Glycerophosphoryl diester phosphodiesterase from Gammaproteobacteria presents a chemically mixed site, built mostly of loops. Aromatic rings lie among acids, arginines and histidines, so a binder must cover nonpolar surface while finding partners for the polar groups it shields from water.

Target: MVAHRGASADAPENTIAAFNSAWEQGADVIEGDFQLTSDGHIVCIHDQDTLRVSGTRLIVKESTLEELKQLDMGWYFHNKSFDEKIPTIQQVFATISDNKKILVEVKCGVEILPVLMQQIQMSNLDLSQIGIIAFDQEVIKQCKLIEPRLIALWLNDFNTINDIGFIISTLLDIKADGLLSNNTTSEQLRNEVIKQGLIYNIWASDDIDTIGI

Starting nanobody: QVQLVESGGGSVQAGGSLRLSCAASGYTGSILFNGWFRQAPGKEREGVAALDTGSGSIYYADSVKGRFTVSLDNAKNTVYLQMNSLKPEDTALYYCAAELDRFYLPGGTDDNVYWGQGTQVTVSA

Co-folded model of the target and the binder:
């Protein structure tokens, strides 16, 4: 079972409470969204600003960790007094036991990678527990250049890219381990990705449990 | 083309009521999250009310509790903000935001969170 942004039905998305709830519910993999702060910390949040999840707007890439930590990231949850603060990636990694895995979705550019690689190296996690996913091709490419052992999947809905040859050549050029797409991609694309020896998975809120990490 | 369209804004005297609507046009999936936000002149945009359809949670800012009510009409893909007992300090540009299901969005996009253009609410003393 893959928990998208943690157990977001039971706790605020992309929070330690949501990730811990996902583990308690028997999740095998969590997914979280990660971005770099102005002072070089990696924080767990989907949007480019904090408005939707905290009720107060701070632009993540223009804010320090200290500023972001002042916000309640679960302001929309009335049934509990969460007072959840924005997690750092270190805090998220600390929730992950042996046998459990994380998909790290990079929501910013390649500037995250030096810090990301350092945080992975400093963690208790084996590289086999971590997958990188991103829409940004350059993030995938640079991730594989820095650490070839780390699984990195290109994330996209490939319906608007009608050229299977282009998709395959892009995967090979950026040295991605595969792609992660929605359920509308053609069987022909799936078969061609697999023929190249690459990973093929489909993005669904409940169905990314088959990521071959 | 997927977009959020607010309506229902306008001018009202203190103590009056307005009902805002936010409709997701060009979209056939479920709305996963919906929020109402406002920006008063010279102030930052702030959260007013939110509905998370996944958790069932409903939140209201302290300044509007008991006066404002959020609701969702799934059949119309429309979210409402019922604003009662309006005060001059409620004067603001009101925005809706929604997280939409990626499976029902055009491909090639990282962003499934949409914002409306805003609708003006003016409350006179």
């Amino acid at each position: 079972m893959v928990a998208h942004r943690g157990a977001s039905a039971d706790a605020p998305e992309n929070t330690i409470a949501a990730f811990n709830s996902a583990w308690e519910q028997g999740a095998d993999v969590i997914e979280g969204d990660f971005q770099l702060t102005s002072d070089g910390h990696i924080v767990c949040i989907h949007d480019q600003d904090t408005l939707r999840v905290s009720g107060t707007r701070l632009i993540v890439k223009e804010s320090t960790l200290e500023e972001l930590k002042q916000l309640d990231m679960g302001w929309y949850f009335h049934n509990k007094s969460f007072d959840e603060k924005i997690p750092t990636i270190q805090q998220v990694f600390a929730t992950i036991s042996d046998n459990k895995k994380i998909l790290v979705e990079v929501k910013c550019g390649v500037e995250i990678l030096p810090v990301l690689m350092q945080q992975i190296q400093m963690s208790n996690l084996d590289l086999s527990q971590i997958g990188i996913i991103a829409f940004d091709q350059e993030v995938i490419k640079q991730c594989k250049l820095i650490e070839p052992r780390l699984i990195a999947l290109w994330l996209n809905d490939f319906n608007t890219i009608n050229d299977i040859g282009f998709i395959i050549s892009t995967l090979l050029d950026i040295k991605a381990d595969g792609l992660l797409s929605n359920n509308t991609t053609s069987e022909q694309l799936r078969n061609e990705v697999i023929k190249q020896g690459l990973i093929y998975n489909i993005w669904a809120s409940d169905d990314i449990d088959t990521i071959g990490i | 083309q997927v977009q959020l369209v607010e309506s229902g804004g306008g001018s009202v005297q203190a103590g009056g009521s307005l009902r805002l609507s936010c409709a997701a046009s060009g979209y056939t999936g479920s709305i996963l999250f919906n929020g109402w936000f406002r920006q008063a002149p010279g102030k930052e945009r702030e959260g007013v009310a939110a509905l998370d359809t996944g958790s069932g949670s409903i939140y209201y800012a302290d300044s509007v509790k008991g006066r404002f009510t959020v609701s969702l009409d799934n059949a119309k893909n429309t979210v409402y903000l019922q604003m009662n007992s309006l005060k001059p300090e409620d004067t603001a540009l009101y925005y809706c935001a929604a997280e939409l299901d990626r499976f029902y969005l055009p491909g090639g996009t990282d962003d499934n969170v949409y914002w409306g253009q805003g609708t003006q609410v003016t409350v006179s003393a």

All structures and changes in binding here are computed, and none is confirmed by measurement. Numbering is sequential along each chain, with no antibody scheme. Substitutions are always in the binder, and each variant is compared with the reference, the best design so far.

## Variant 1

In S55→V/G108→Q, the CDR2 serine rests against target A9 and F77, and the CDR3 glycine hydrogen-bonds through its backbone to target N156 and D157. The variant should bind less tightly than the reference. Its placement is uncertain, but a side chain at 108 may hinder that close backbone approach.

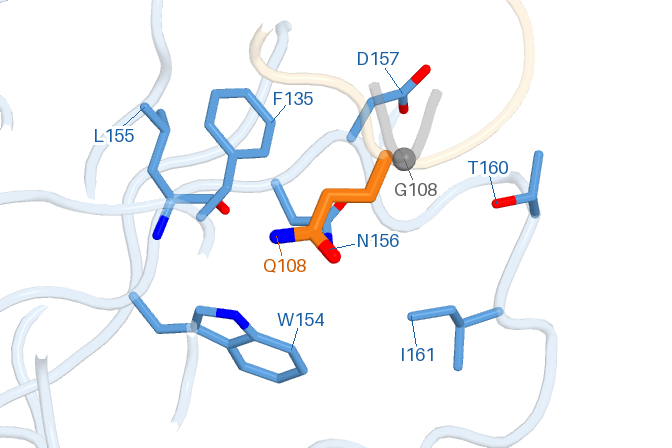
G108→Q, laid onto the reference pose near target N156 and D157, with the old side chain gray, the new one orange and target residues blue. Each close-up shows one of several predicted models, with close polar atoms joined by dashes; only those that persist from model to model count as bonds in the text.

## Variant 2

F33→L/A50→K/G54→V replaces a ring lying against target R52 and Y76, an alanine against target W75, and a glycine grazing target A9. Predicted affinity is sharply reduced. No reliable complex emerges, though a long, charged lysine plausibly fits poorly where a methyl group meets tryptophan.

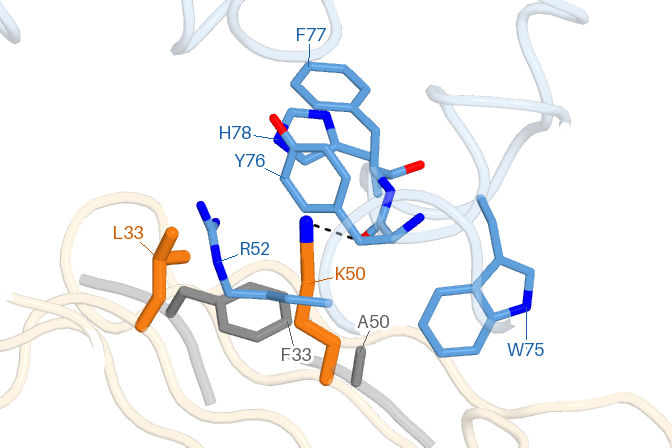
A50→K and F33→L near target R52, W75 and Y76.

## Variant 3

S55→R/Y59→F/G107→E alters the serine beside target A9 and F77, a tyrosine against target W75, Y76 and H78, and a glycine whose backbone bonds to target D157. The modelled association seems to deteriorate. The binding geometry is unresolved, although glutamate beside D157 could be repelled.

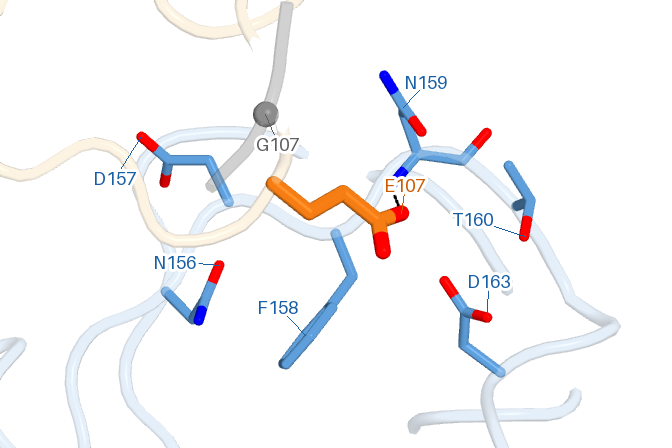
G107→E near target N156, D157 and D163.

## Variant 4

S57→Q/G107→Y/G108→N enlarges a serine touching target F77 and both glycines that bond to target D157. This variant is expected to bind far less tightly. It cannot be placed dependably, perhaps because the loop needs glycine's small size and conformational freedom.

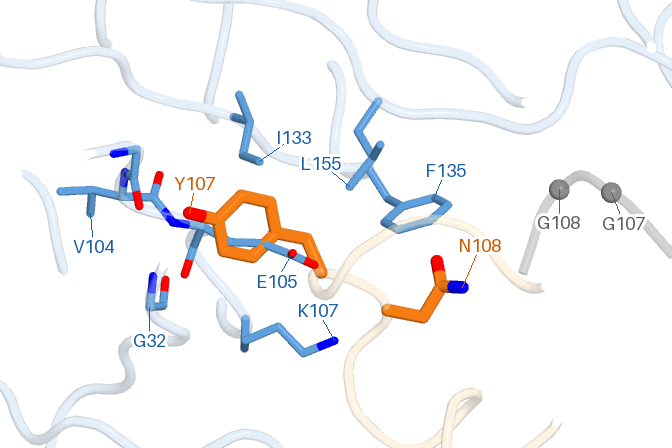
G107→Y and G108→N, laid onto the reference pose near target E105, K107 and F135.

## Variant 5

In S30→R/T109→S/N112→D, binder S30 has no lasting partner, T109 brushes target F135, and N112 hydrogen-bonds to target H46. Predicted affinity improves, and all three substitutions enter the reference.

Binder D112 keeps the H46 bond and adds a salt bridge to target R5, while R30 only grazes target D206 and S109 has no steady contact. Adding a complementary charge without changing size is the likeliest explanation, though it is not tested alone.

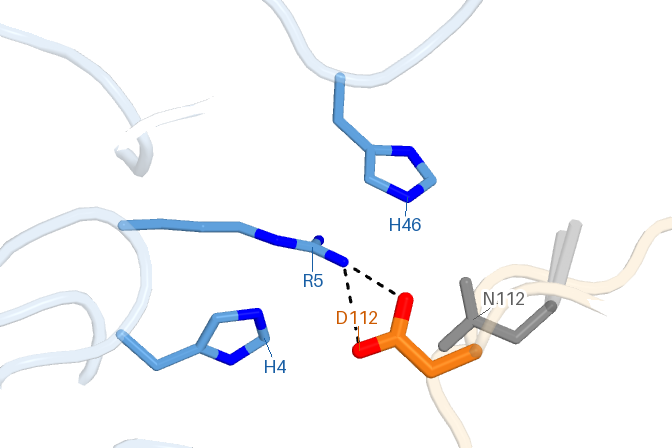
N112→D near target H4, R5 and H46.

## Variant 6

N34→D/E99→Y/D101→Y changes an asparagine without steady contacts, a glutamate paired with target R5 but close to target E13, and an aspartate grazing target S205. The computed association deteriorates greatly. No trustworthy arrangement is found, but losing the salt bridge and adding two bulky rings may outweigh any relief from E13.

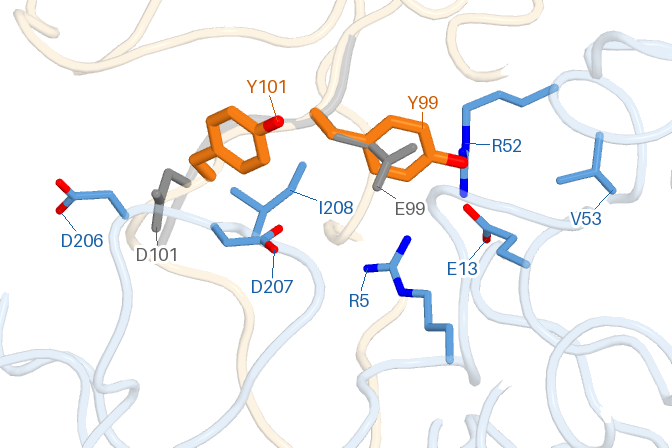
D101→Y and E99→Y, laid onto the reference pose near target R5, E13 and D206.

## Variant 7

In T53→S/G54→R/D110→E, neither CDR2 residue has a persistent contact, and D110 only skims target F135 and D157. The variant should bind more tightly, and it becomes the reference.

Binder R54 now lies against target A9 and E110 against target F135, while S53 stays free. The longer side chains probably help by bringing their methylene groups within reach of nonpolar surface.

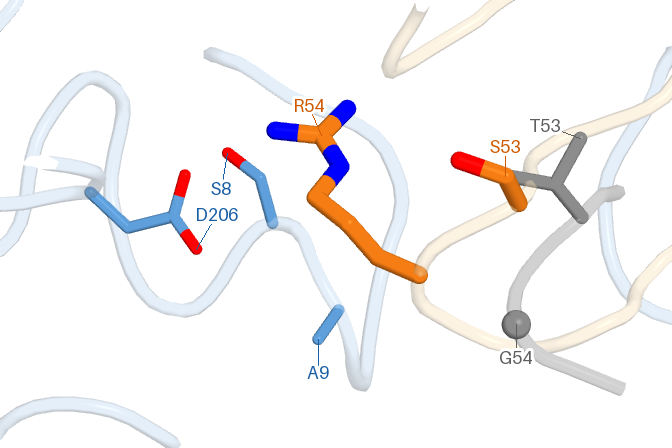
G54→R and T53→S near target S8, A9 and D206.

## Variant 8

S57→G/P106→I/S109→D removes a serine that touches target F77 and hydrogen-bonds to the backbone and side chain of target H78. Binder P106 and S109 make only glancing contacts near target D157. Expected affinity is reduced.

Binder I106 reaches target N159 and D109 remains peripheral, but G57 loses both hydrogen bonds, and R102 loses its salt bridge to target E105. The new contact apparently cannot repay these losses.

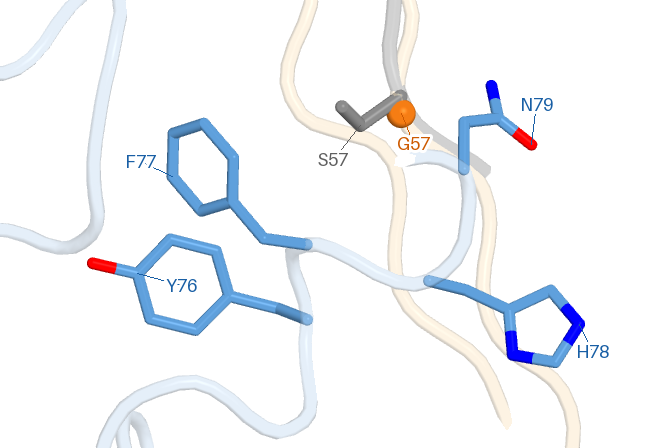
S57→G near target Y76, F77 and H78.

## Variant 9

F33→D/S109→R replaces the ring against target R52 and Y76 and the serine skimming target F135 and D157. In the prediction, association weakens markedly.

Binder D33 forms a salt bridge with target R52, and R109 bonds to the backbone of target F135. However, D33 also sits near target E13 and gives up the aromatic packing, which may cost more than the ion pair provides.

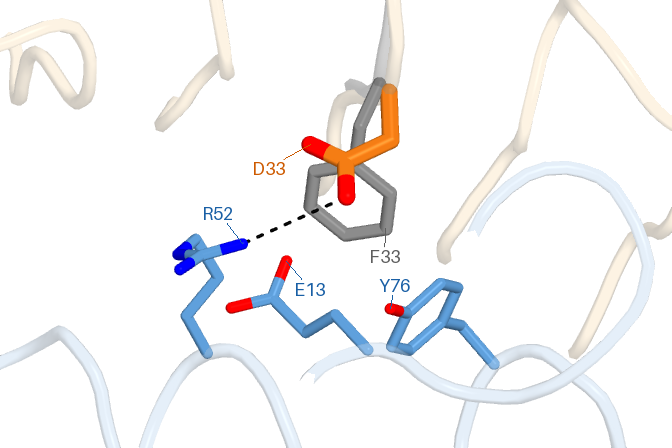
F33→D near target E13, R52 and Y76.

## Variant 10

L32→W/F33→Y/R54→S changes a leucine grazing target D206, the same phenylalanine, and the arginine against target A9. The variant should bind less tightly than the reference.

Binder S54 still touches A9 and bonds to its backbone, but W32 only brushes target S205 and Y33 has no stable partner. Binder S55, S57 and Y59 also lose packing on target F77 or Y76, suggesting a looser fit around these rings.

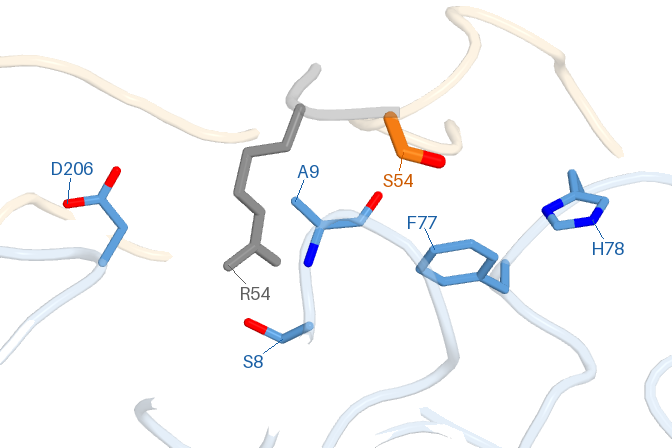
R54→S near target S8, A9 and F77.

## Variant 11

In R54→V/D101→L/F103→H, the arginine touches target A9, and the aspartate bonds to target S205 while lying near target D206. The phenylalanine covers target N183, W203, A204 and S205. Predicted affinity falls steeply. The complex is too uncertain to interpret, though a lost hydrogen bond and a smaller, more polar ring could both contribute.

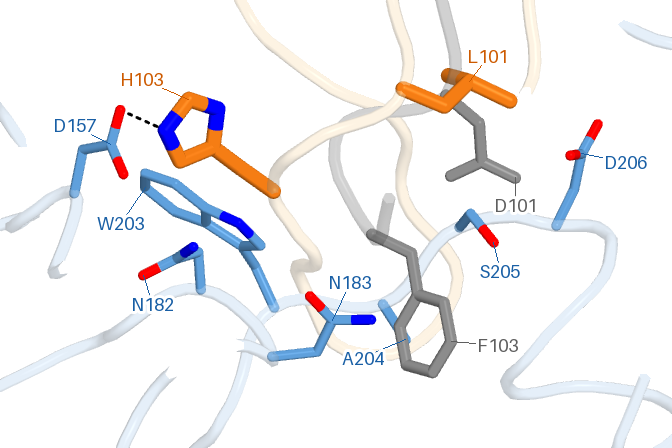
F103→H and D101→L near target N183, W203, S205 and D206.

## Variant 12

L32→N/V113→I exchanges the leucine at the edge of target D206 and a valine against target H46 and R52. The modelled association seems to improve, so both substitutions are carried forward.

Binder N32 has no steady contact, and I113 keeps the valine's partners, perhaps filling the space better with its extra carbon. Binder N34 now touches and hydrogen-bonds to target R52, while F33 loses its packing, so the gain may also reflect local rearrangement.

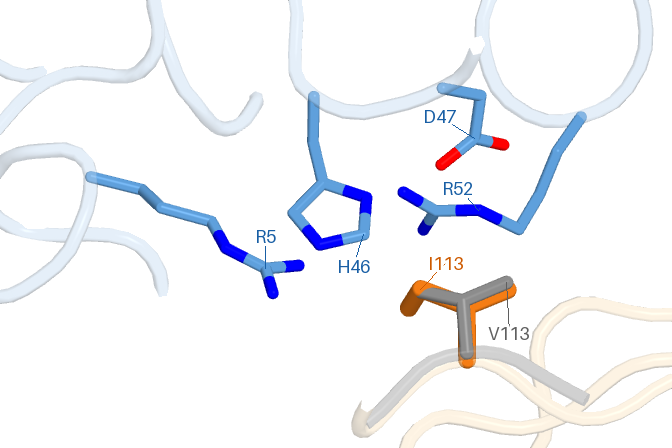
V113→I near target H46, D47 and R52.

## Variant 13

G56→Q/Y59→T/I113→Y alters a glycine with no regular partner, the tyrosine against target W75 and H78, and the isoleucine against target H46 and R52. The variant should bind much less tightly.

Binder Q56 stays free, T59 bonds to the target backbone at W75, H78 and N79, and Y113 bonds to target R5. Yet the binder shifts, losing the bond from its N34 to target R52 and the packing of its F37 on target W75. The new hydrogen bonds seem to come at the expense of overall fit.

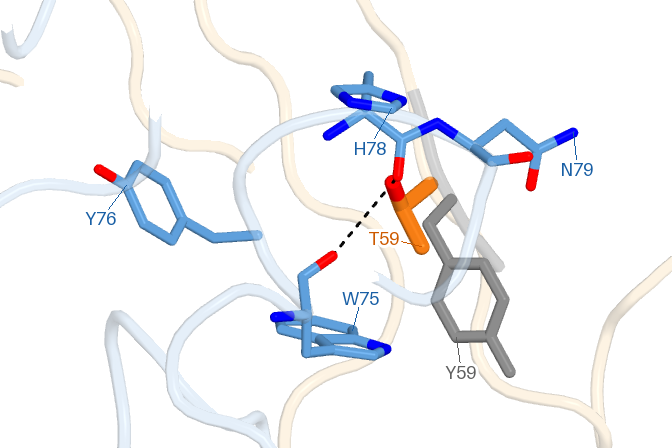
Y59→T near target W75, H78 and N79.

## Variant 14

In S109→G/D111→P, the serine's backbone now bonds to target D157, and the aspartate bonds to target H46. Computed affinity is reduced.

Neither bond survives, and binder G108 also loses its backbone pairing with D157. A flexible glycine and a rigid proline so close together may reshape this stretch of CDR3.

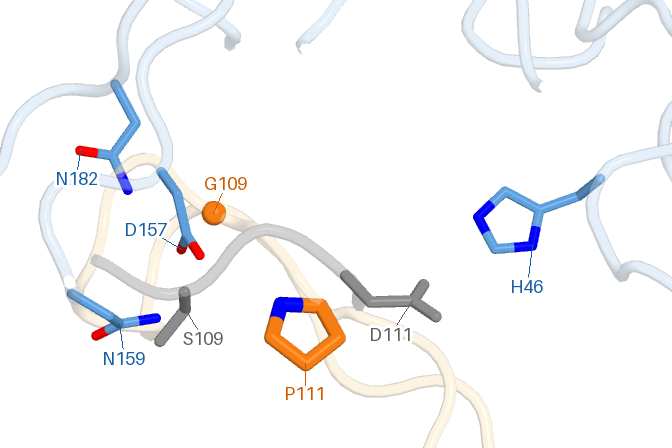
D111→P and S109→G near target H46, D157 and N182.

## Variant 15

S57→R/Y59→F/L105→Y replaces the serine at target F77 and H78, the tyrosine at target W75 and H78, and a leucine whose backbone bonds to target N182. The predicted association deteriorates severely.

Binder F59 preserves the tyrosine's contacts, but R57 trades the H78 bond for contact with target N79. Binder Y105 loses the N182 bond, and G108 its backbone pairing with target D157. Disruption in both loops probably explains the drop.

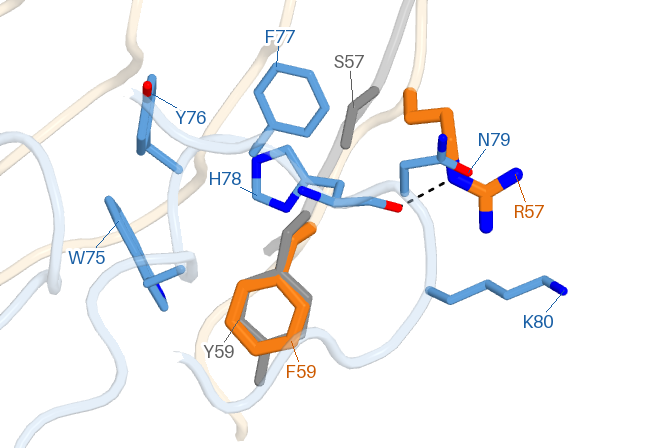
S57→R and Y59→F near target W75, F77, H78 and N79.

## Variant 16

L105→P/I113→V changes the leucine bonded to target N182 and shortens the isoleucine against target H46 and R52. This variant is expected to bind far less tightly.

Binder V113 keeps its partners, but P105 loses the N182 bond and the binder moves. Its R102 leaves target W203, and its F103 leaves target N183 and S205. Since earlier references accommodate V113, suspicion falls on proline, which restricts the backbone and lacks an amide hydrogen.

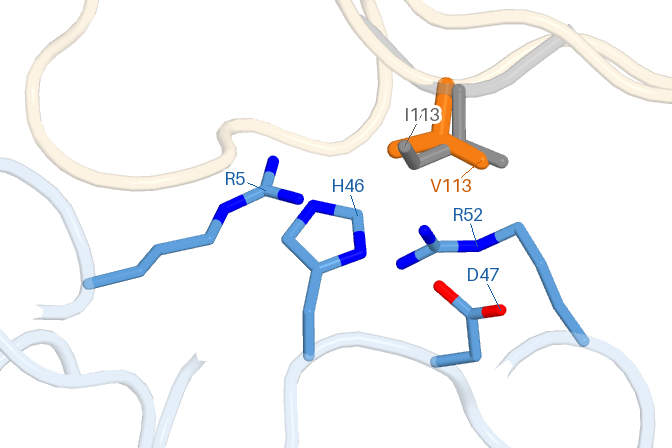
I113→V near target H46, D47 and R52.

## The resulting design

Variant 12 is the best overall, with a confidently modelled interface and far stronger predicted binding than the starting nanobody. It carries S30→R/L32→N/T53→S/G54→R/T109→S/D110→E/N112→D/V113→I.

Final sequence: QVQLVESGGGSVQAGGSLRLSCAASGYTGRINFNGWFRQAPGKEREGVAALDSRSGSIYYADSVKGRFTVSLDNAKNTVYLQMNSLKPEDTALYYCAAELDRFYLPGGSEDDIYWGQGTQVTVSA

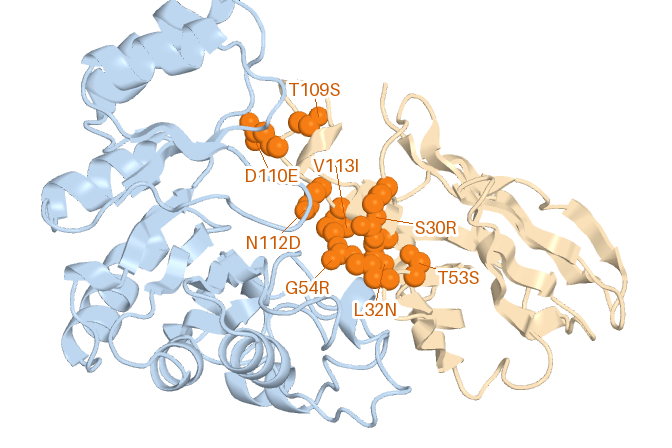
The whole final complex, with the target pale blue, the binder pale orange and side chains that differ from the start as orange spheres.

## What this target wants

The predictions favor nonpolar cover for target L51, R52 and the W75 to H78 loop, supplied by binder F37, A50, Y59 and W115. A small hydrogen-bonding residue suits binder 57, and a medium aliphatic one suits 113. Near target R5 and H46, aspartates at binder 111 and 112 are preferred, while binder N34 offers a hydrogen bond to target R52.

Elsewhere, the favored design sets binder F103 against target N183, A204 and S205, with long side chains at binder 102 and 110 against target F135 and at 54 beside target S8 and A9. Binder 105, 108 and 109 hold target N182 and D157 through backbone bonds, which argues for keeping the glycines at 107 and 108 and avoiding proline at 105 and 111.

The predictions also discourage a long, charged residue at binder 50, added acids near target E13 or D157, and new polar contacts that displace established packing. Because every variant combines substitutions, these preferences remain inferences about individual positions.